Scientist: We start with an 80-residue minibinder posed against a pyridoxamine 5'-phosphate oxidase family protein from Actinomycetes; the target chain may be a single domain.

Target sequence: MCQSAVTPIRSLRRPRRGKKGTGTTISQDMIDIIEKSKLMFVATVNDDGAPNFSPKGSVRVLDDKHLIFADIASPHTIDNLRARPAIEINVVDFLSRRGYRFGGTAEVLDPTDPACTHIATWLRETNGDSVPCHHAVRIEETRAEELLSPAYTFQKSTEPELRHAWMSKYGLVQP

Starting binder sequence: SSSAEKIRELLKDDPELLALFEEQVAVMSKAAKKWASGGGASKAEQSEKEKLAEMEFEVNFLNPMLEFLKEIKEEMKENS

Backbone model:
């Protein structure tokens, strides 16, 4: 357990790999899960400390340390993040019963930022030219935790087996 | 919306599931209208807010659902 309150970065000049940003690198499996799951949920903190929780279908991987999503008409989410940038994103493939919990800090970006142009272009390509992108939210991911069904650990299920079982439970295939 | 129409087409042969989908769309539409009428908005402002709420619902829920259904149908073809 690292109990040091502060690691000073006082004589930096160099490309040494310091411990800047204790976040994880976004792996290929994380990318795959985000792209396959389609629907992600975003948690922010209200003024009174209560959680605000909402789906965001535009969550995408921006690079190996960042996620991004578009703001179309979510002023409460934007207000929360401007005041308190803490954010968590859950992504779960509900057929495979696995996914990730991403924790990090958000930056709200206006339409002049290239990242906002990037996600706005994606929105137009996938949802049509009339969809506004009022802001982009870029997330520096500092924590990622795998979410796994107990079936993987205790029943030694494989992913294909679990996907088929849950497709059957949801009525997508015959048992 | 565009995604809702495509979802209806994908569900056309399952009237029970289609009915459940339409019920959810109606619930979300009612919620969007309630949100749009808040804050003393004029009729024109309410119409604009409702349209924005529908776009948000489209992007954040309907389109992901459509893409999920398309992917599941492809996976079922590969596994059958």
């Amino acid at each position: 357990m690292c109990q040091s309150a502060v690691t000073p970065i006082r004589s930096l000049r160099r490309p040494r790999r310091g411990k800047k940003g204790t976040g994880t690198t976004i792996s290929q499996d994380m990318i795959d899960i985000i792209e396959k799951s389609k629907l992600m949920f975003v948690a922010t903190v209200n003024d009174d400390g209560a959680p605000n929780f909402s789906p965001k279908g535009s969550v995408r991987v921006l690079d190996d340390k960042h996620l991004i999503f578009a703001d179309i008409a979510s002023p409460h989410t934007i207000d929360n993040l401007r005041a308190r940038p803490a954010i968590e994103i859950n992504v779960v493939d509900f057929l495979s019963r696995r996914g990730y919990r991403f924790g990090g800090t958000a930056e709200v970006l206006d339409p002049t930022d290239p990242a906002c142009t990037h996600i706005a272009t994606w929105l137009r390509e996938t949802n049509g030219d009339s969809v506004p992108c009022h802001h982009a939210v870029r997330i520096e991911e500092t924590r990622a935790e795998e979410l796994l069904s107990p079936a993987y650990t205790f029943q030694k299920s494989t992913e294909p087996e679990l996907r088929h079982a849950w497709m059957s439970k949801y009525g997508l295939v015959q048992p | 919306s565009s995604s809702a129409e495509k979802i209806r087409e994908l569900l056309k042969d399952d009237p029970e599931l289609l009915a459940l989908f339409e019920e959810q769309v109606a619930v979300m539409s009612k919620a969007a209208k309630k949100w749009a009428s808040g804050g003393g908005a004029s009729k024109a402002e309410q119409s604009e807010k409702e349209k924005l709420a529908e776009m948000e619902f489209e992007v954040n829920f309907l389109n992901p659902m459509l893409e999920f259904l398309k992917e599941i149908k492809e996976e079922m073809k590969e596994n059958s």

How does the starting design sit?

Colleague: Almost entirely through its long third helix. At one end, the binder's Leu52 and Met55 rest against the target's Ser130, Pro132 and His134. Next, Glu56 hydrogen-bonds to the target's Ser74, Val59 sits among Ile72, Leu123, Asn127 and Val131, and Asn60 reaches the backbone of Gly57. Phe61, Pro64 and Phe68 cover a stretch including Lys38, Leu39 and Leu95. Near the far end, Glu71 pairs with the target's Lys38 and Glu75 with its Arg163. No measured binding data stand behind any of this: the structures are modelled, and every effect we discuss is a prediction.

Scientist: The first trial combines p.Glu56Asn, p.Phe61Leu and p.Pro64Ser. What happens?

Colleague: The trio underperforms the parent sequence in silico, so the start stays as parent. Before, Glu56 touches the target's Ile72 and Ala73 and bonds to Ser74, Phe61 covers Leu39, and Pro64 lies against Lys38, Leu39 and Gly57. The variant has no reliable modelled placement, so its new contacts can't be read. One possible reason is lost nonpolar bulk at 61 and 64, but the trial can't say which replacement does the harm.

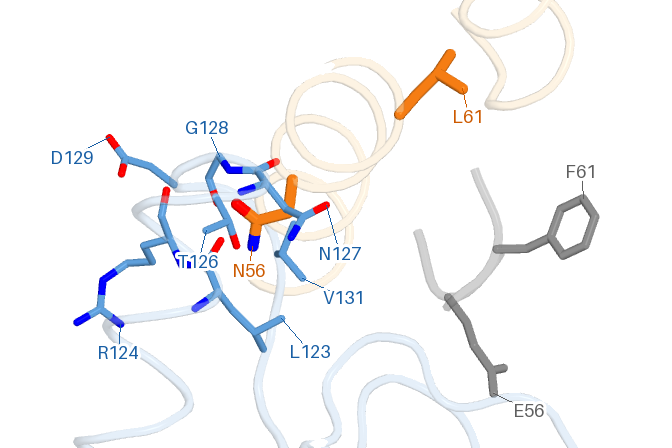
Close-up of p.Glu56Asn and p.Phe61Leu laid onto the earlier design's pose, old side chains gray, new ones orange and target residues, including Leu123, Asn127 and Val131, blue. In every panel, a dashed line is a polar contact in that particular model; the discussion ignores those that don't recur across predictions.

Scientist: Next, p.Glu56Asp alone, at that same helix position facing the target's Ala73 and Ser74.

Colleague: The calculation rates it about level with the parent sequence, which is kept. Asp56 still lies against the target's Ile72 and Ala73, but its hydrogen bond moves from Ser74 to the backbone of Ala73. Probably the shorter acid suffices because it keeps the charge and the polar contact.

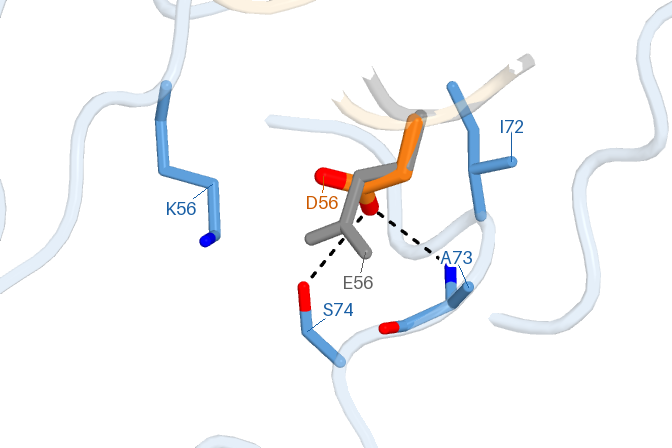
Close-up of p.Glu56Asp with the target's Lys56, Ile72, Ala73 and Ser74.

Scientist: Then p.Asn60Phe, mid-helix, beside the target's Lys56 and Gly57.

Colleague: It is disfavored by the calculation, and the parent sequence stands. Asn60 contacts Lys56 and its side chain hydrogen-bonds to the backbone of Gly57. With Phe60 the model settles on no dependable pose. A likely reason is that a large aromatic ring cannot make that hydrogen bond.

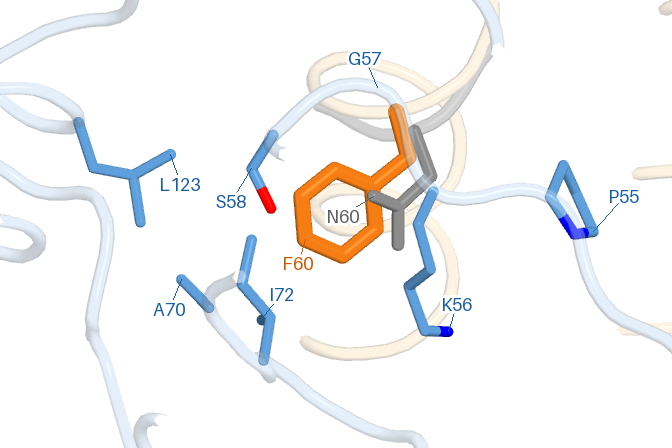
Close-up of p.Asn60Phe with target residues including Pro55, Lys56, Gly57 and Ser58.

Scientist: Now p.Glu75Phe, towards the end of the helix.

Colleague: This one underperforms in silico, leaving the parent sequence unchanged. Glu75 forms a salt bridge with the target's Arg163 and touches Met167; Phe75 gives no trustworthy pose. Phe might suit Met167, but it has no charge to offer Arg163, which is probably the larger loss.

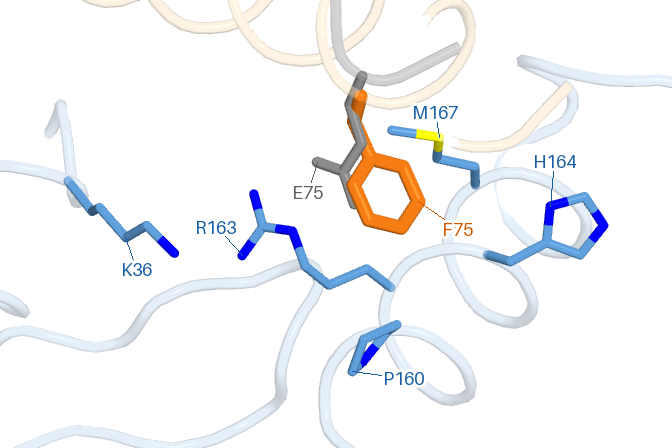
Close-up of p.Glu75Phe with target residues including Arg163, His164 and Met167.

Scientist: What about p.Phe68Tyr, one position where the helix meets the strand and loop around the target's Asp93 and Leu95?

Colleague: It outperforms the parent sequence in silico and becomes the new parent. Phe68 rests on the target's Lys38, Phe94 and Leu95. Tyr68 instead lies along Lys36, Ser37 and Lys38, and hydrogen-bonds to Asp93 and to the backbone of Leu95. The gain plausibly comes from the hydroxyl, which adds polar contacts while the ring remains.

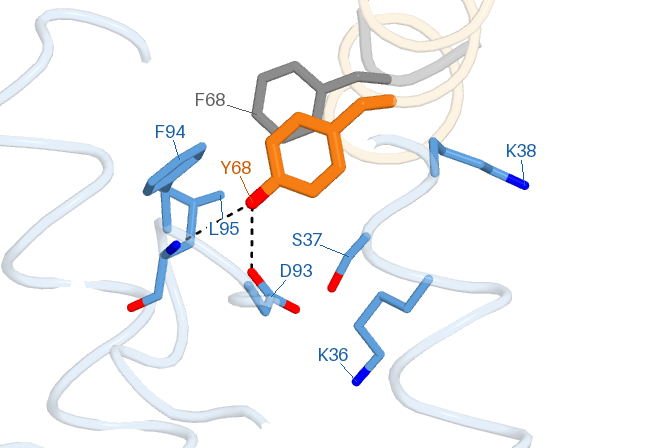
Close-up of p.Phe68Tyr with target residues including Lys38, Asp93, Phe94 and Leu95.

Scientist: Back to position 60, with p.Asn60Ser.

Colleague: Little separates it from the parent sequence, which stays. Asn60 now touches the target's Pro55 and Lys56 and bonds to Gly57 through both its backbone and its side chain. Ser60 keeps only the backbone-to-backbone bond. Small and polar, serine is perhaps easy to accommodate here even though it reaches less.

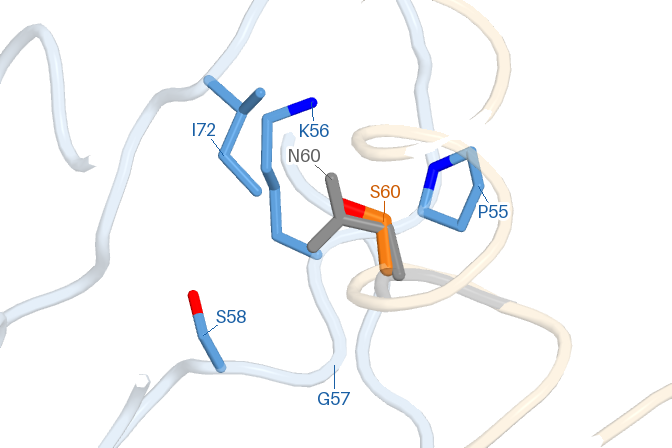
Close-up of p.Asn60Ser with target residues including Pro55, Lys56, Gly57 and Ser58.

Scientist: And p.Asn60Val at the same place?

Colleague: The calculation disfavors it, so Asn60 remains in the parent sequence. Val60 touches only the target's Pro55, and both bonds to Gly57 disappear. Nearby, the binder's Glu56 also loses its links to Lys56 and Ser74. Serine gave up the side-chain bond too without a clear penalty, so the loss of the backbone bond, or the nonpolar side chain itself, may matter more.

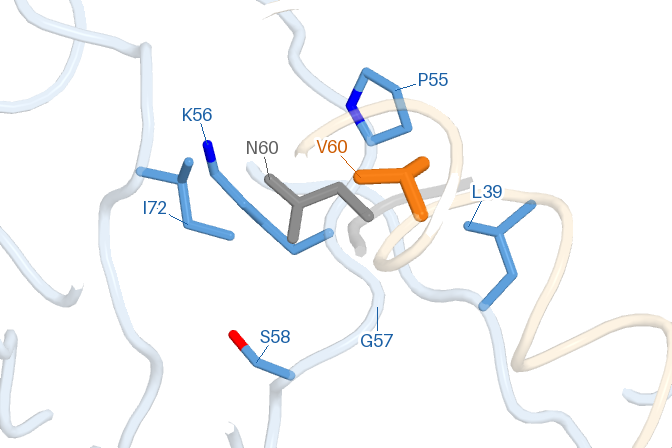
Close-up of p.Asn60Val with target residues including Leu39, Pro55, Lys56 and Gly57.

Scientist: Next comes p.Tyr68Leu, at the position that became tyrosine.

Colleague: It comes out roughly even with the parent sequence, and Tyr68 is kept. Leu68 touches the target's Lys38 and Phe94 but gives up the hydrogen bonds to Asp93 and Leu95. The contacts don't fully explain the tie; perhaps nonpolar contact offsets some of the lost polar bonding.

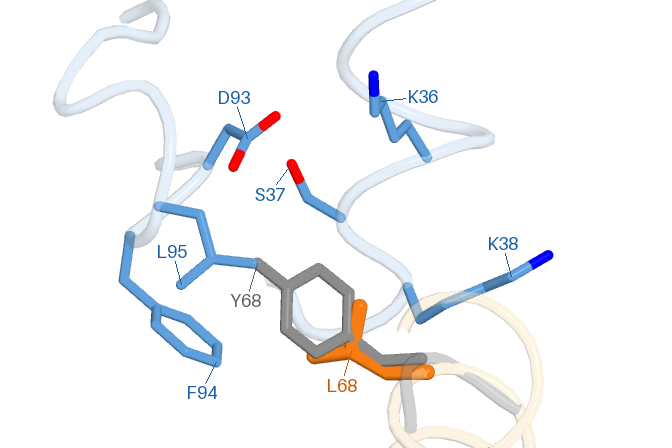
Close-up of p.Tyr68Leu with target residues including Lys38, Asp93, Phe94 and Leu95.

Scientist: Then p.Val59Gln, on the helix face towards the target's Ile72 and Val131.

Colleague: It underperforms in silico, and the parent sequence is retained. Val59 sits against Ile72, Asn127 and Val131; Gln59 keeps the first two but loses Val131. A polar amide is probably a poor match for a largely nonpolar patch.

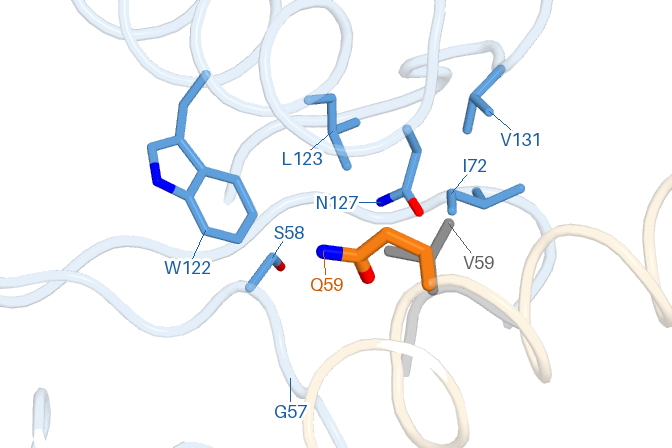
Close-up of p.Val59Gln with target residues including Ile72, Leu123, Asn127 and Val131.

Scientist: And p.Pro64Glu, where the helix crosses the target's Lys38, Leu39 and Gly57?

Colleague: It is strongly disfavored by the calculation, so the parent sequence keeps Pro64. The proline touches all three of those residues, whereas the glutamate variant yields no credible pose. Lys38 could in principle welcome a negative charge, yet putting a charged side chain beside Leu39 likely costs more.

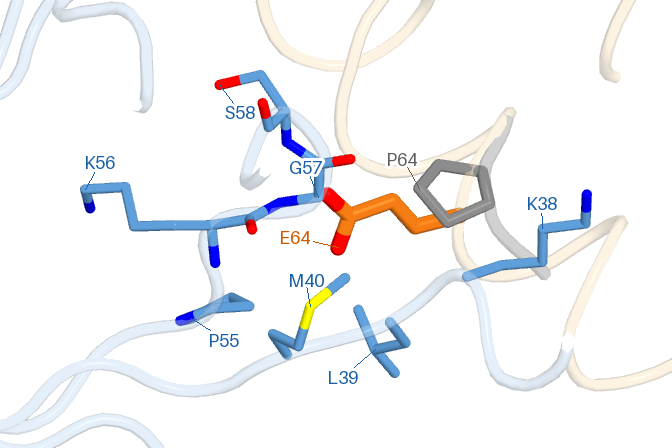
Close-up of p.Pro64Glu laid onto the earlier design's pose, with target residues including Lys38, Leu39 and Gly57.

Scientist: Position 75 again, this time p.Glu75Thr.

Colleague: The calculation marks it down, and Glu75 stays in the parent sequence. The salt bridge with the target's Arg163 and the contact with Met167 both go, and Thr75 finds no lasting partner. As with phenylalanine, the missing negative charge is the likely reason.

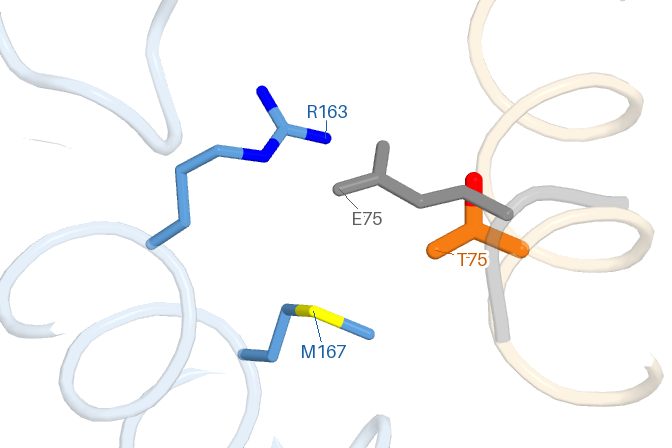
Close-up of p.Glu75Thr with the target's Arg163 and Met167.

Scientist: What does p.Lys34Glu do, over on the second helix?

Colleague: Essentially nothing: the prediction is on a par with the parent sequence, which carries on. Neither Lys34 nor Glu34 makes a lasting contact with the target. Even a reversed charge probably matters little this far from the interface.

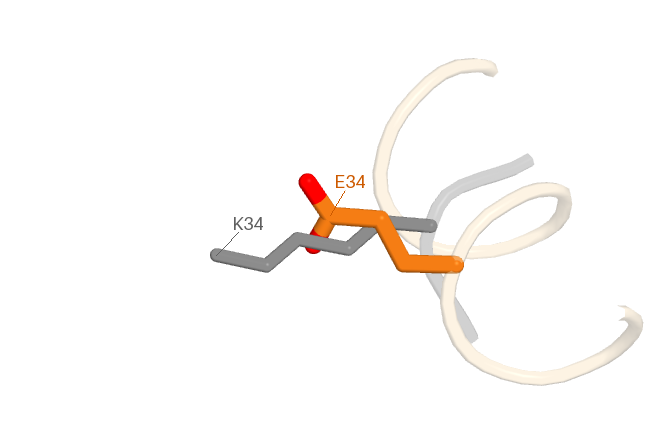
Close-up of p.Lys34Glu, with no target residue close enough to be drawn.

Scientist: Then p.Asp14Ala, in a loop ahead of the second helix.

Colleague: It is favored by the calculation and becomes the new parent sequence. Asp14 has no steady partner, while Ala14 rests on the target's Gly171, and the binder's Leu17 now meets Leu172. Swapping a charge for a small nonpolar side chain may let this loop lie closer to that part of the target.

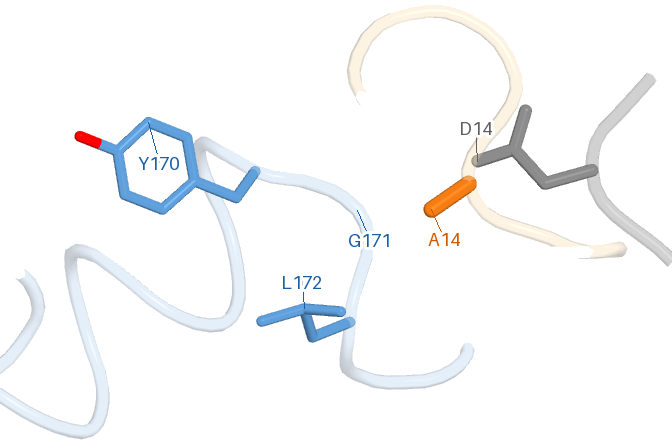
Close-up of p.Asp14Ala with the target's Tyr170, Gly171 and Leu172.

Scientist: Another combined trial: p.Gly38Ser, p.Glu56Asp and p.Asn60Gln.

Colleague: Together they outperform the parent sequence in silico, and all three are carried forward. Position 38, in a loop, touches nothing steadily before or after. Asp56 gives up Glu56's salt bridge with the target's Lys56 and its hydrogen bonds to Ala73 and Ser74, but touches Ile72 and Ala73. Gln60 keeps Asn60's bonds to Gly57 and Ser58 and adds others to the backbone of Ala70 and to Ser58 itself. The longer amide's extra reach is a plausible source of the gain, but the replacements weren't separated here, so the credit is shared.

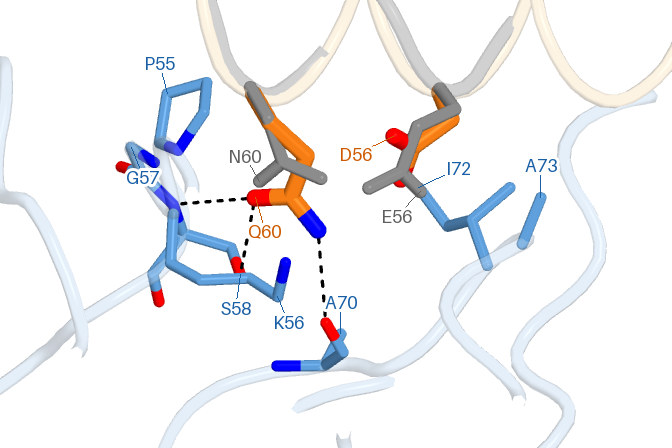
Close-up of p.Asn60Gln and p.Glu56Asp with target residues including Lys56, Gly57, Ser58 and Ala70.

Scientist: Now p.Ile72Val, on the binder's helix near the target's Leu95.

Colleague: The two are nearly indistinguishable in the prediction, and the parent sequence keeps Ile72. Either side chain rests on the target's Leu95. Valine is slightly smaller but equally nonpolar, which probably explains the tie.

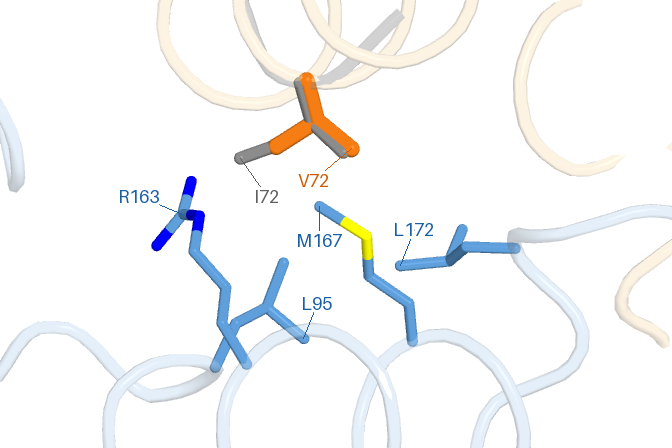
Close-up of p.Ile72Val with the target's Leu95, Arg163, Met167 and Leu172.

Scientist: And p.Gln60Ile, p.Tyr68Gln and p.Glu75Val together?

Colleague: The combination falls far behind in silico, and the parent sequence is unchanged. At stake are Gln60's hydrogen bonds around Gly57, Tyr68's bond to Asp93 and Glu75's salt bridge with Arg163. The variant has no dependable pose. Losing polar partners at several places is a reasonable explanation, though the shares can't be divided.

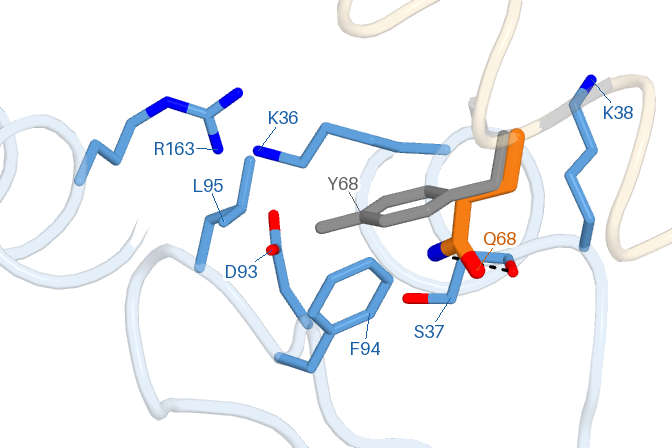
Close-up of p.Tyr68Gln with target residues including Lys38, Asp93, Leu95 and Arg163.

Scientist: So which sequence is the overall best, and how does it compare with the start?

Colleague: It is the parent sequence that came out of the p.Gly38Ser, p.Glu56Asp and p.Asn60Gln trial, which also carries p.Phe68Tyr and p.Asp14Ala. The calculation favors it over the start by a wide margin, with a confident predicted interface.

Final binder sequence: SSSAEKIRELLKDAPELLALFEEQVAVMSKAAKKWASSGGASKAEQSEKEKLAEMDFEVQFLNPMLEYLKEIKEEMKENS

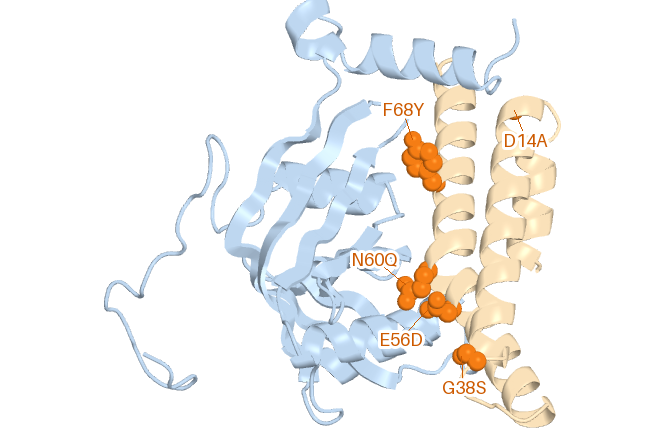
The whole final complex, target pale blue and binder pale orange, with the side chains that differ from the start as orange spheres.

Scientist: What does this target want from a binder?

Colleague: The predictions favor one long helix whose side chains change character along its length. Position 59 should be nonpolar, as valine is, against the target's Ile72 and Val131; glutamine loses there. Position 60 favors a polar side chain near Gly57: asparagine and serine are about level, glutamine appears in a winning combination, and phenylalanine and valine both lose. Position 64 favors proline and should not carry glutamate.

Position 68 is subtler. Tyrosine beats phenylalanine, yet leucine roughly ties with tyrosine, so the hydrogen bond to Asp93 looks helpful rather than essential. Position 75 needs glutamate for Arg163, since neither phenylalanine nor threonine replaces it. Position 72 accepts isoleucine or valine, and position 56 accepts either acid.

Away from the helix, a small nonpolar residue at 14 is preferred to aspartate. Doubt remains about Phe61, whose loss was tried only alongside others, and about Ser38, whose part in the winning trio is unknown. Above all, avoid putting charge beside Leu39, removing the acid facing Arg163, or placing nonpolar side chains at position 60.